The target is ribosome-binding factor A from Herpetosiphonaceae: MAKNKRVEQVAEEIKTILSNAIQFEIQDPRLGFVTLTSVNVSPDLYHANINVSVMGDDTARKDSLATLDRAKGFLRRELGQQMKLRAVPELHFHLDVTIDTRQYMDTLFNQVDEERRVNPPKLDDE

The starting antibody Fv, numbered sequentially along its heavy (H:) and light (L:) chains, is: VH: QVQLVQSGAEVKKPGASVKVSCKAFGYTFTDAYIHWVRQAPGQGLEWVGWINPYNGGTRYAQKFQGRVTMTRDTSISTAYMELSRLRSDDTAVYYCARSDFYGPPGALDYWGQGTMVTVSS VL: DIQMTQSPSSVSASVGDRVTIACQASQSISKYLNWYQQRPGKAPQLLIYKASNLQSGVPSRFSGSGSGTDFTLTINSLQPEDFATYYCQQYQSNPLTFGGGTKLEIK

Backbone model:
């Protein structure tokens, strides 16, 4: 009972911290438009399974997942700096493949791409 | 262990060009920016620009626009900075430094040893 | 361009002292500020990133604080190896700009 509350709180905090870091702190141009859809933390708090939605085609999805895997060390450091955990969980990124998500996202959110490109602290020239 | 190793000191006359190299070791060269920063004798640090080794994109400080060209060769993990039409006030130590794609932008976490460029008549 | 102003330009101190170095931006840079240490004849080394985070291997006697326009580097209990020049640097926008430096000298 208290254990489920703790796990749920940790998962929510991880989702918040990682969403912010992915949006503002990763400057790899291979990273597409990524949304964390859910975070599930193991009861022992050693593992976090993170489901992500990626706008675009199969190439954009593959490139974004590979980029998140390259960024795991950095993302774990962000968790360690912002959370009071005895050990930072291992991160496991999975593509969220909910029905028609790719088609729905492509049609609904084409207008959102400009906002990400102009978000400050980026060093690229886009 | 991450390391940036630069080419040796250069002595040039006014009007010449210099090309400084920066070879990267211990990380994936295309996963970080390479910045160039110079320091005139007894002076502070001045940002020259950056190159993105993944796609070759560059950004230069306005003061150097038109005189500096930054390039890279990914096959040998090496970045280059060429400064043309040299003047005596270009005399400085030129550093390369990296900024990891996975961290705060502009945090220059590893620096080369520096290359002294002396411009004298 | 965002101008970075450091104060003092130099400070003389003894081993064991507490030293505070200030850095002011000409406009808000949020927390997008780094600190570097440069020993004589050496390249700068990253000390603190994003205003307050210690780089790996940096002793805990160093700390950074601030946001917006006003930032501080503090060194508690100075050690002989801390006598160097310190630079702040903003990365809110291009071009990246550095403060003029603060030279920390032994008394």
């Amino acid at each position: 009972m208290a254990k489920n509350k703790r796990v749920e709180q940790v998962a929510e905090e991880i989702k918040t911290i990682l969403s912010n870091a992915i949006q503002f702190e990763i400057q790899d141009p291979r990273l597409g438009f990524v949304t964390l859809t859910s975070v599930n933390v193991s009861p022992d708090l050693y593992h976090a399974n993170i489901n992500v939605s990626v706008m675009g085609d199969d190439t954009a999805r593959k490139d974004s997942l590979a980029t998140l895997d390259r960024a795991k060390g950095f993302l774990r450091r962000e968790l360690g700096q912002q959370m009071k955990l005895r050990a930072v969980p291992e991160l496991h990124f999975h593509l969220d493949v909910t029905i028609d998500t790719r088609q729905y996202m492509d049609t609904l959110f084409n207008q959102v791409d400009e906002e990400r490109r102009v978000n400050p602290p980026k060093l690229d020239d886009e | 262990q991450v390391q940036l190793v630069q080419s040796g000191a250069e002595v040039k006359k006014p009007g010449a060009s210099v090309k400084v190299s920066c070879k990267a070791f211990g990380y994936t060269f295309t996963d970080a920016y390479i910045h160039w920063v110079r320091q005139a004798p007894g002076q502070g640090l001045e940002w020259v620009g950056w190159i993105n080794p993944y796609n070759g994109g560059t950004r230069y400080a306005q003061k150097f626009q038109g005189r500096v060209t930054m390039t890279r060769d990914t096959s040998i993990s090496t970045a280059y900075m060429e400064l043309s039409r040299l003047r005596s006030d270009d005399t400085a130590v030129y550093y390369c430094a990296r900024s990891d794609f996975y961290g705060p932008p502009g945090a220059l976490d590893y620096w080369g040893q520096g290359t002294m460029v002396t411009v004298s008549s | 361009d965002i101008q970075m102003t450091q104060s003092p330009s130099s400070v003389s101190a003894s081993v064991g002292d507490r030293v505070t170095i200030a850095c002011q931006a000409s406009q808000s840079i949020s927390k997008y500020l780094n600190w570097y240490q440069q020993r004589p004849g050496k390249a700068p080394q990253l000390l603190i990133y994003k205003a307050s985070n210690l780089q790996s291997g940096v002793p805990s006697r160093f700390s950074g604080s601030g946001s917006g326009t006003d930032f501080t580097l503090t060194i508690n209990s100075l050690q002989p190896e801390d006598f160097a020049t310190y630079y702040c640097q903003q990365y809110q926008s291009n071009p990246l700009t550095f403060g003029g430096g603060t030279k920390l000298e032994i008394k």

Every structure and every effect on binding described here is predicted by computation, not measured.

Q: The first trial combines H:D31G and H:W50L. H:D31, in CDR-H1, forms a salt bridge with target R30 but lies near the like-charged D28, while H:W50, in CDR-H2, has no steady contact. What happens?

A: The variant comes out behind the start in the prediction and is dropped. It cannot be placed on the target with confidence. Losing the salt bridge may matter, but either edit could be responsible.

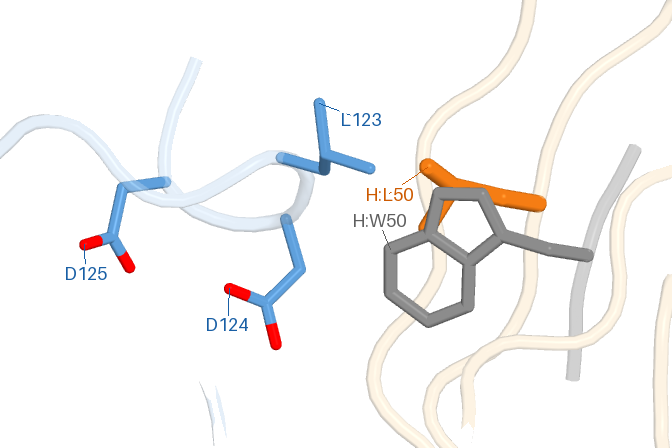
H:W50L with target L123, D124 and D125, with the old side chain gray, the new one orange and target residues blue. In every panel, a dashed line is a polar contact in that particular model; the text counts only contacts that most of the models share.

Q: H:F101, in CDR-H3, rests against the target loop at Q27, D28 and P29, and its backbone hydrogen-bonds to that of Q27. What does H:F101M do?

A: Predicted binding is about the same, so the start stays. Methionine keeps the backbone bond and the packing on Q27 and D28, but loses P29. A flexible hydrophobic chain apparently does most of the ring's work.

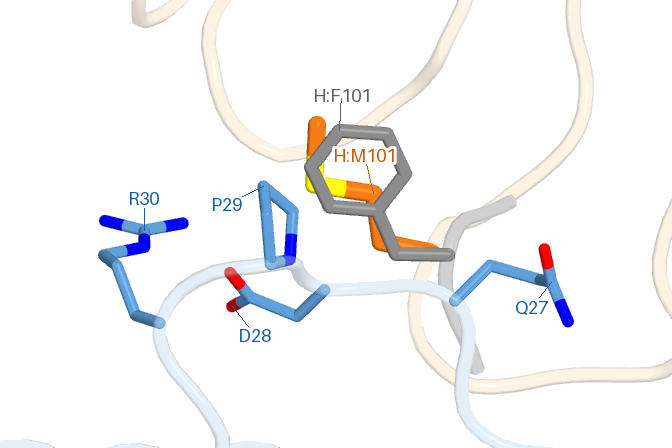
H:F101M with target Q27, D28, P29 and R30.

Q: H:Y102, in CDR-H3, lies against target I26, D28, R70, A71 and F74, hydrogen-bonding to D28 and R70. L:N53, in CDR-L2, grazes target Q81. How do H:Y102I and L:N53F fare together?

A: The pair comes out ahead in the prediction and becomes the best design so far. Isoleucine gives up D28 and the hydrogen bonds but keeps the other packing, and phenylalanine settles against Q81. Elsewhere, the H:T30 backbone bonds to target R30, H:Y33 meets D124, and H:R59 bonds to the D125 backbone. A compact nonpolar residue may suit this largely hydrophobic patch between loop and helix, though this trial cannot separate the edits.

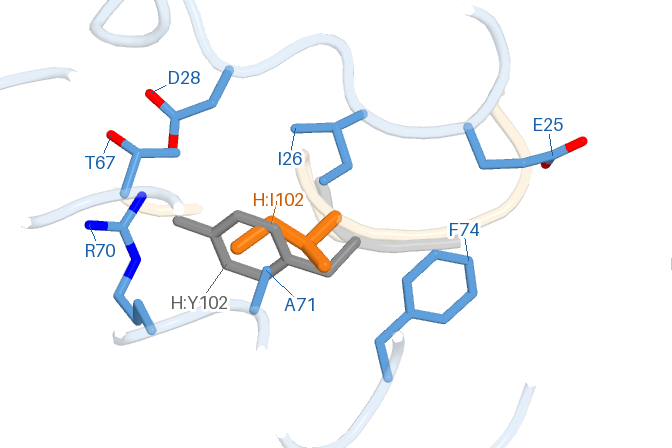
H:Y102I with target I26, D28, R70, A71 and F74.

Q: H:Y54, in CDR-H2, leans on target P29 and R30. What follows from H:Y54Q?

A: The variant is expected to be a much weaker binder, and tyrosine stays. Glutamine only brushes P29, and the bond from H:T30 to target R30 disappears. The ring probably offers proline and arginine a broad, flat surface that glutamine cannot supply.

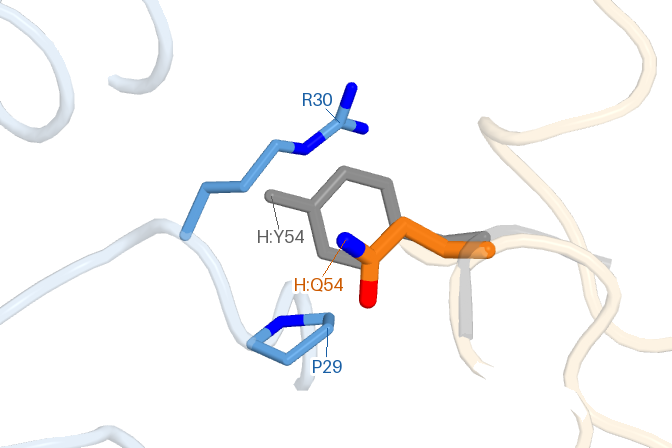
H:Y54Q with target P29 and R30.

Q: Along the target's C-terminal tail, H:Y33 of CDR-H1 contacts L123 and D124, and L:Y32 of CDR-L1 contacts P120 and P121. What about H:Y33I with L:Y32V?

A: This is a poorer predicted binder, and neither edit is kept. Neither new residue holds a steady contact, and H:W50, H:R59 and H:P105 also lose interactions with the tail. The shorter side chains probably lack the reach, though the cost cannot be assigned to either alone.

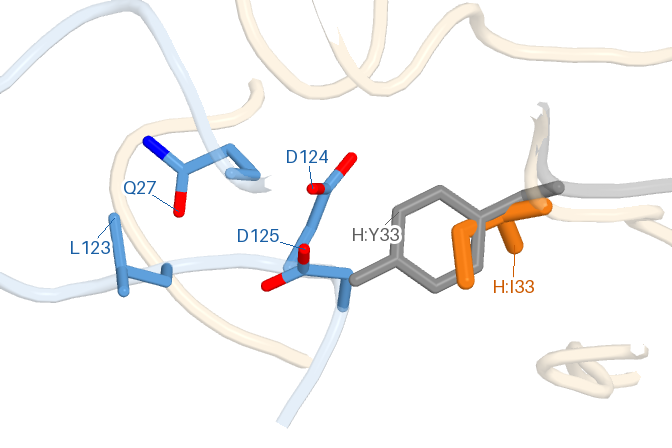
H:Y33I with target Q27, L123, D124 and D125.

Q: L:F53 sits against target Q81. What happens when L:F53N restores the asparagine?

A: The prediction is level, and the best design so far keeps phenylalanine. Asparagine hardly reaches Q81, and H:P105 loses its contact with target L123. Since undoing this edit costs so little, H:Y102I probably supplies the gain in the third trial.

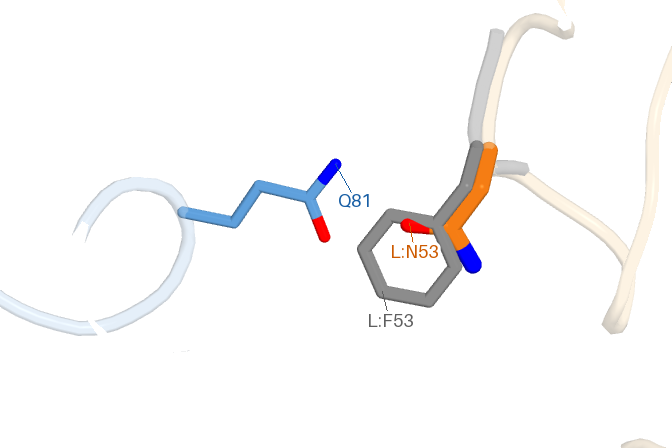
L:F53N with target Q81.

Q: H:I102 nestles against target I26, R70, A71 and F74, while H:G103 makes a backbone-to-backbone hydrogen bond with E25. Where do H:I102D and H:G103L lead?

A: The pair comes out far behind in the prediction and is discarded. No reliable bound arrangement emerges. Aspartate would bring charge to a largely nonpolar patch, and leucine may crowd the close backbone approach that glycine allows. Either could account for the loss.

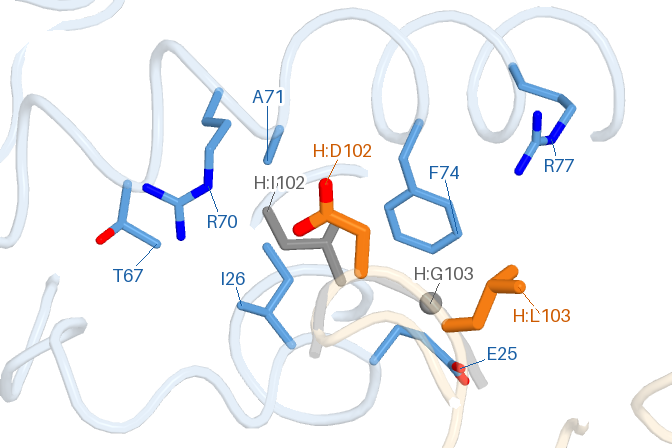
H:I102D and H:G103L overlaid on the earlier pose, with target E25, I26, R70, A71 and F74.

Q: L:Y91, in CDR-L3, makes only glancing contact with target P121. How does L:Y91T compare?

A: It is expected to be a stronger binder, and the edit is carried forward. Threonine just brushes target L123, H:P105 now lies against E25, and H:W50 and H:R59 lose contacts with the tail. The smaller residue may let CDR-H3 settle differently, but its own contacts do not explain the gain.

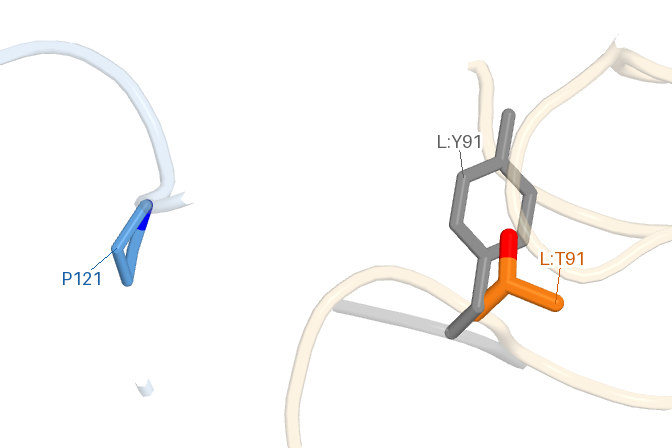
L:Y91T with target P121.

Q: H:Y33 now only grazes target Q27, and H:Y54 still covers P29 and R30. What do H:Y33S and H:Y54S do together?

A: They make a far poorer predicted binder, so both tyrosines stay. H:S33 has no steady contact, and H:S54 scarcely reaches P29. The binder shifts, gaining a backbone bond from H:G103 to target E25 and contact between H:P105 and Q27, but losing the bonds from H:T30 to R30 and from L:Y49 to Q81. Given H:Y54Q, removing that ring is probably enough to hurt, although H:Y33S may contribute.

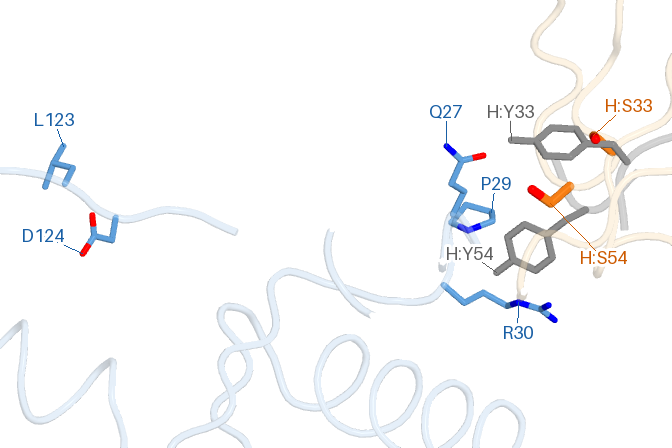
H:Y54S and H:Y33S with target Q27, P29, R30, L123 and D124.

Q: H:W50 has no lasting contact with the target in the best design so far. What is the effect of H:W50M?

A: The variant falls behind in the prediction, and tryptophan is retained. Methionine actually gains packing against target L123 and D124, so the contacts do not explain the result. Tryptophan may help support the neighboring binding loops.

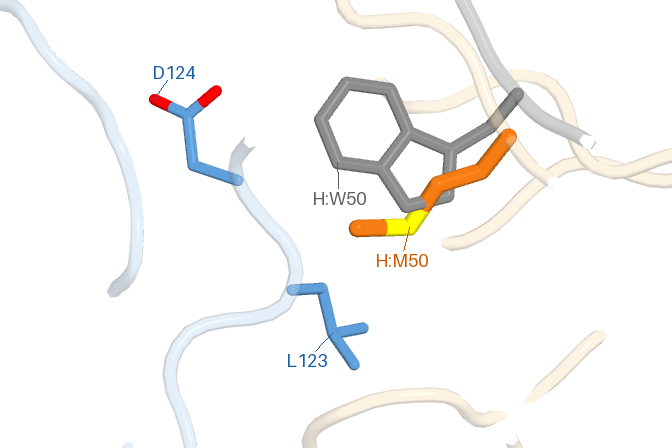
H:W50M with target L123 and D124.

Q: L:N94, in CDR-L3, lightly touches target L123. What does L:N94D bring?

A: Expected binding hardly changes, and the edit is not kept. Aspartate makes no steady contact, which suggests that this peripheral position contributes little with either side chain.

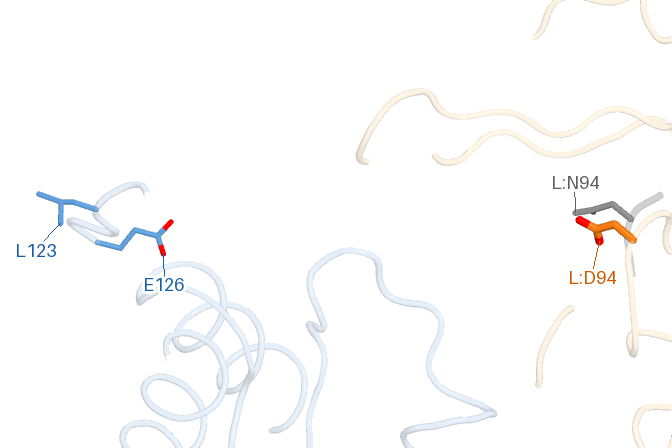
L:N94D with target L123 and E126.

Q: H:I102 now rests on the target helix at R70, A71 and F74. How does H:I102V, one carbon smaller, fare?

A: The two are about even in the prediction, and isoleucine stays. Valine keeps R70 and A71 but loses F74, and the bond from L:Y49 to target Q81 also goes. Branched, nonpolar character seems to matter more here than exact reach.

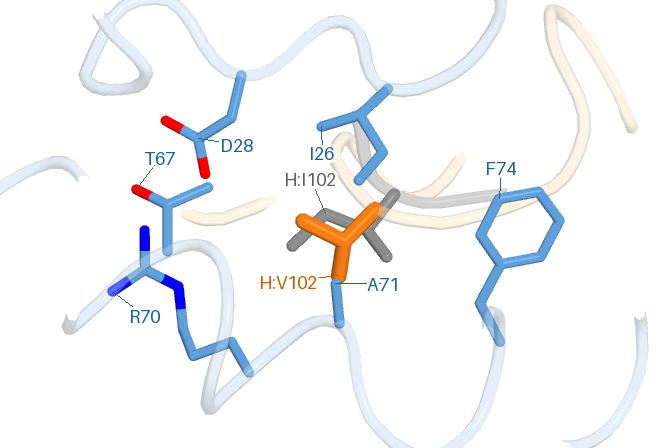
H:I102V with target I26, R70, A71 and F74.

Q: H:A107, in CDR-H3, makes no consistent contact with the target. What comes of H:A107L?

A: The result is a better predicted binder and becomes the best design so far. Leucine has no steady contact either, but the binder shifts. H:G103 regains its backbone bond with target E25, while H:P105 leaves E25 and L:Y49 loses its bond to Q81. The effect is probably indirect, perhaps through packing that shapes the base of the loop.

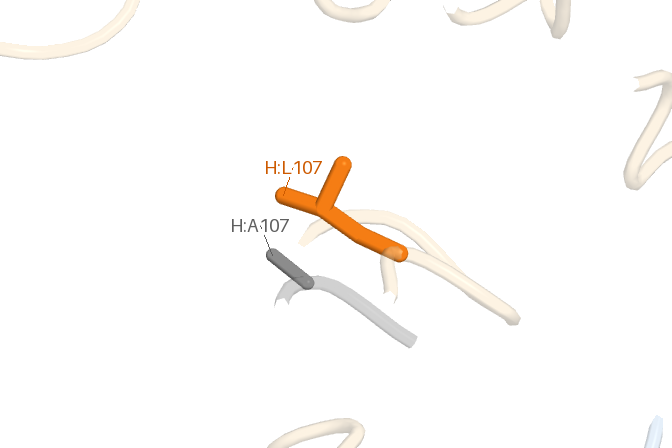
H:A107L, with no target residue close enough to draw.

Q: H:N52, in CDR-H2, skims target P29, and H:G106, in CDR-H3, has no steady contact. What happens with H:N52D and H:G106S?

A: A much weaker binder is expected, and both edits are dropped. The variant's position on the target is uncertain. The new charge might be repelled by target D28, or serine might disturb a turn that needs glycine, but the trial cannot tell these apart.

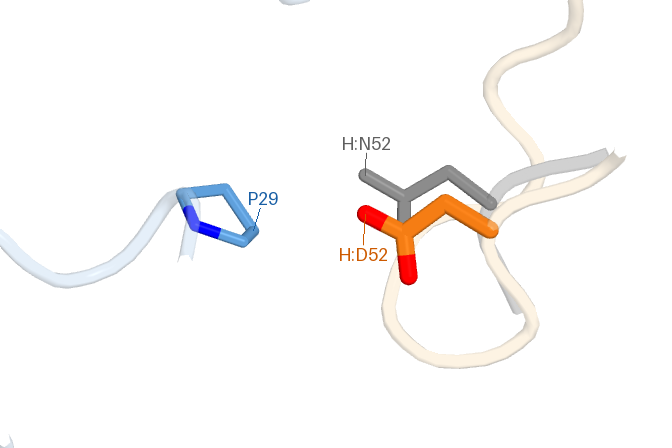
H:N52D overlaid on the earlier pose, with target P29.

Q: L:F53 still lies against target Q81. What does L:F53N do now that L:Y91T and H:A107L are present?

A: Again the prediction is essentially unchanged, and phenylalanine remains. This time asparagine hydrogen-bonds to Q81. Glutamine offers both a polar amide and a short carbon chain, which may be why either partner serves.

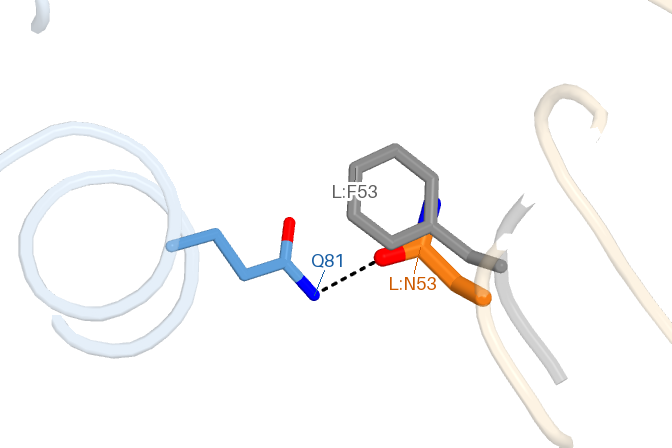
L:F53N with target Q81.

Q: The framework residue L:Y49 now makes only faint contact with target Q81. How does L:Y49R turn out?

A: It is a comparable predicted binder and is not carried forward. Arginine also just grazes Q81, so neither side chain appears to do much at this edge.

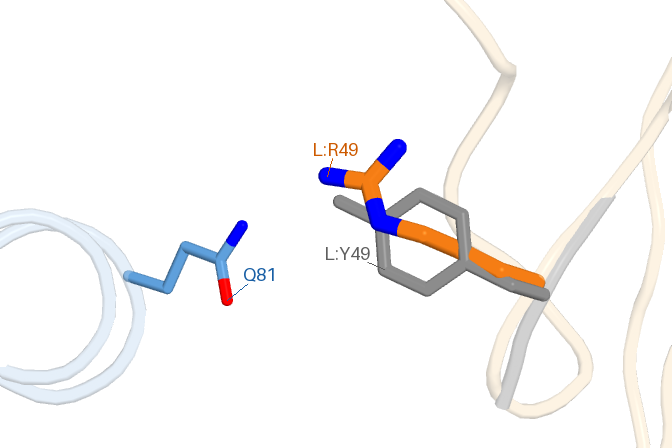
L:Y49R with target Q81.

Q: H:G57, in CDR-H2, has no stable contact with the target. What does adding a ring with H:G57Y do?

A: The variant comes out roughly level in the prediction, so glycine stays. The binder shifts, but tyrosine finds no steady partner, suggesting that there is room here but little to grip.

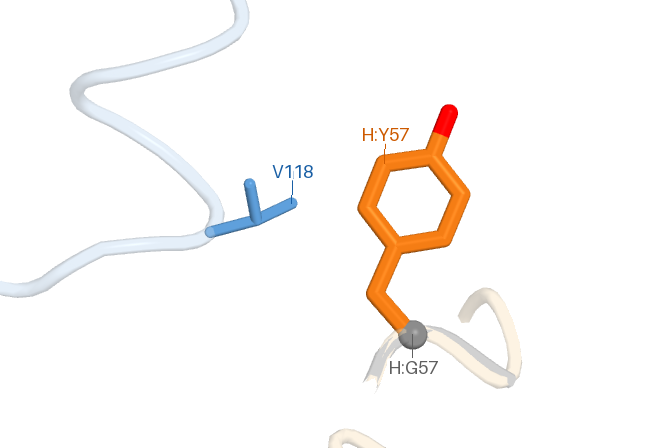
H:G57Y with target V118, the old binder overlaid on the new pose.

The best design overall carries H:Y102I, H:A107L, L:N53F and L:Y91T, and is expected to be a far stronger binder than the start. Its sequence is: VH: QVQLVQSGAEVKKPGASVKVSCKAFGYTFTDAYIHWVRQAPGQGLEWVGWINPYNGGTRYAQKFQGRVTMTRDTSISTAYMELSRLRSDDTAVYYCARSDFIGPPGLLDYWGQGTMVTVSS VL: DIQMTQSPSSVSASVGDRVTIACQASQSISKYLNWYQQRPGKAPQLLIYKASFLQSGVPSRFSGSGSGTDFTLTINSLQPEDFATYYCQQTQSNPLTFGGGTKLEIK

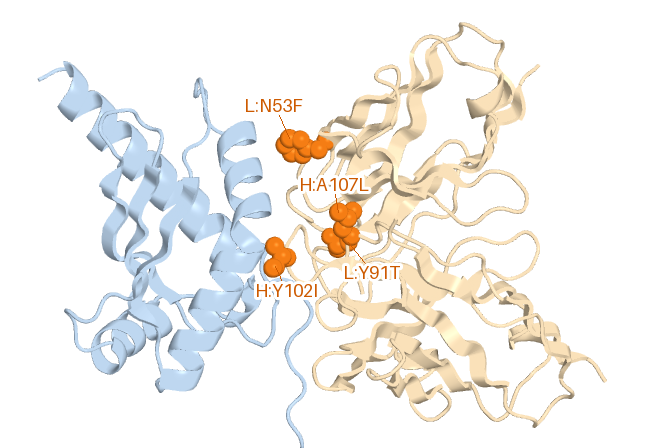
The final complex, with the target pale blue, the binder pale orange and the side chains that differ from the start as orange spheres.

The predictions favor a binder that holds the target from E25 to R30 and covers the neighboring helix at R70, A71 and F74. In the confidently modelled final interface, the clearest requirement is the ring of H:Y54 against target P29 and R30. H:D31 adds a salt bridge to R30, H:T30 bonds to it through the backbone, and H:Y33 lies against Q27. H:F101 and H:G103 pair their backbones with target Q27 and E25, and methionine can stand in for that phenylalanine. Against the helix, a branched nonpolar residue is favored, with H:I102 and H:V102 doing about equally well.

On the light chain, the positive L:K50 pairs with target E25 and E78, and L:Y32 hydrogen-bonds to E25, though neither is tested alone. The positions facing target Q81 tolerate the alternatives tried. Residues with little or no contact also count, as the predictions prefer the smaller L:T91, the larger H:L107 and the original H:W50.

The predictions argue against replacing H:Y54 with a smaller polar residue and against shortening H:Y33 and L:Y32 together. They also disfavor H:D31G with H:W50L, and both pairs that add an aspartate while replacing a CDR-H3 glycine: H:I102D with H:G103L, and H:N52D with H:G106S. Extra contact with the target's tail is not, by itself, a sign of a better predicted binder.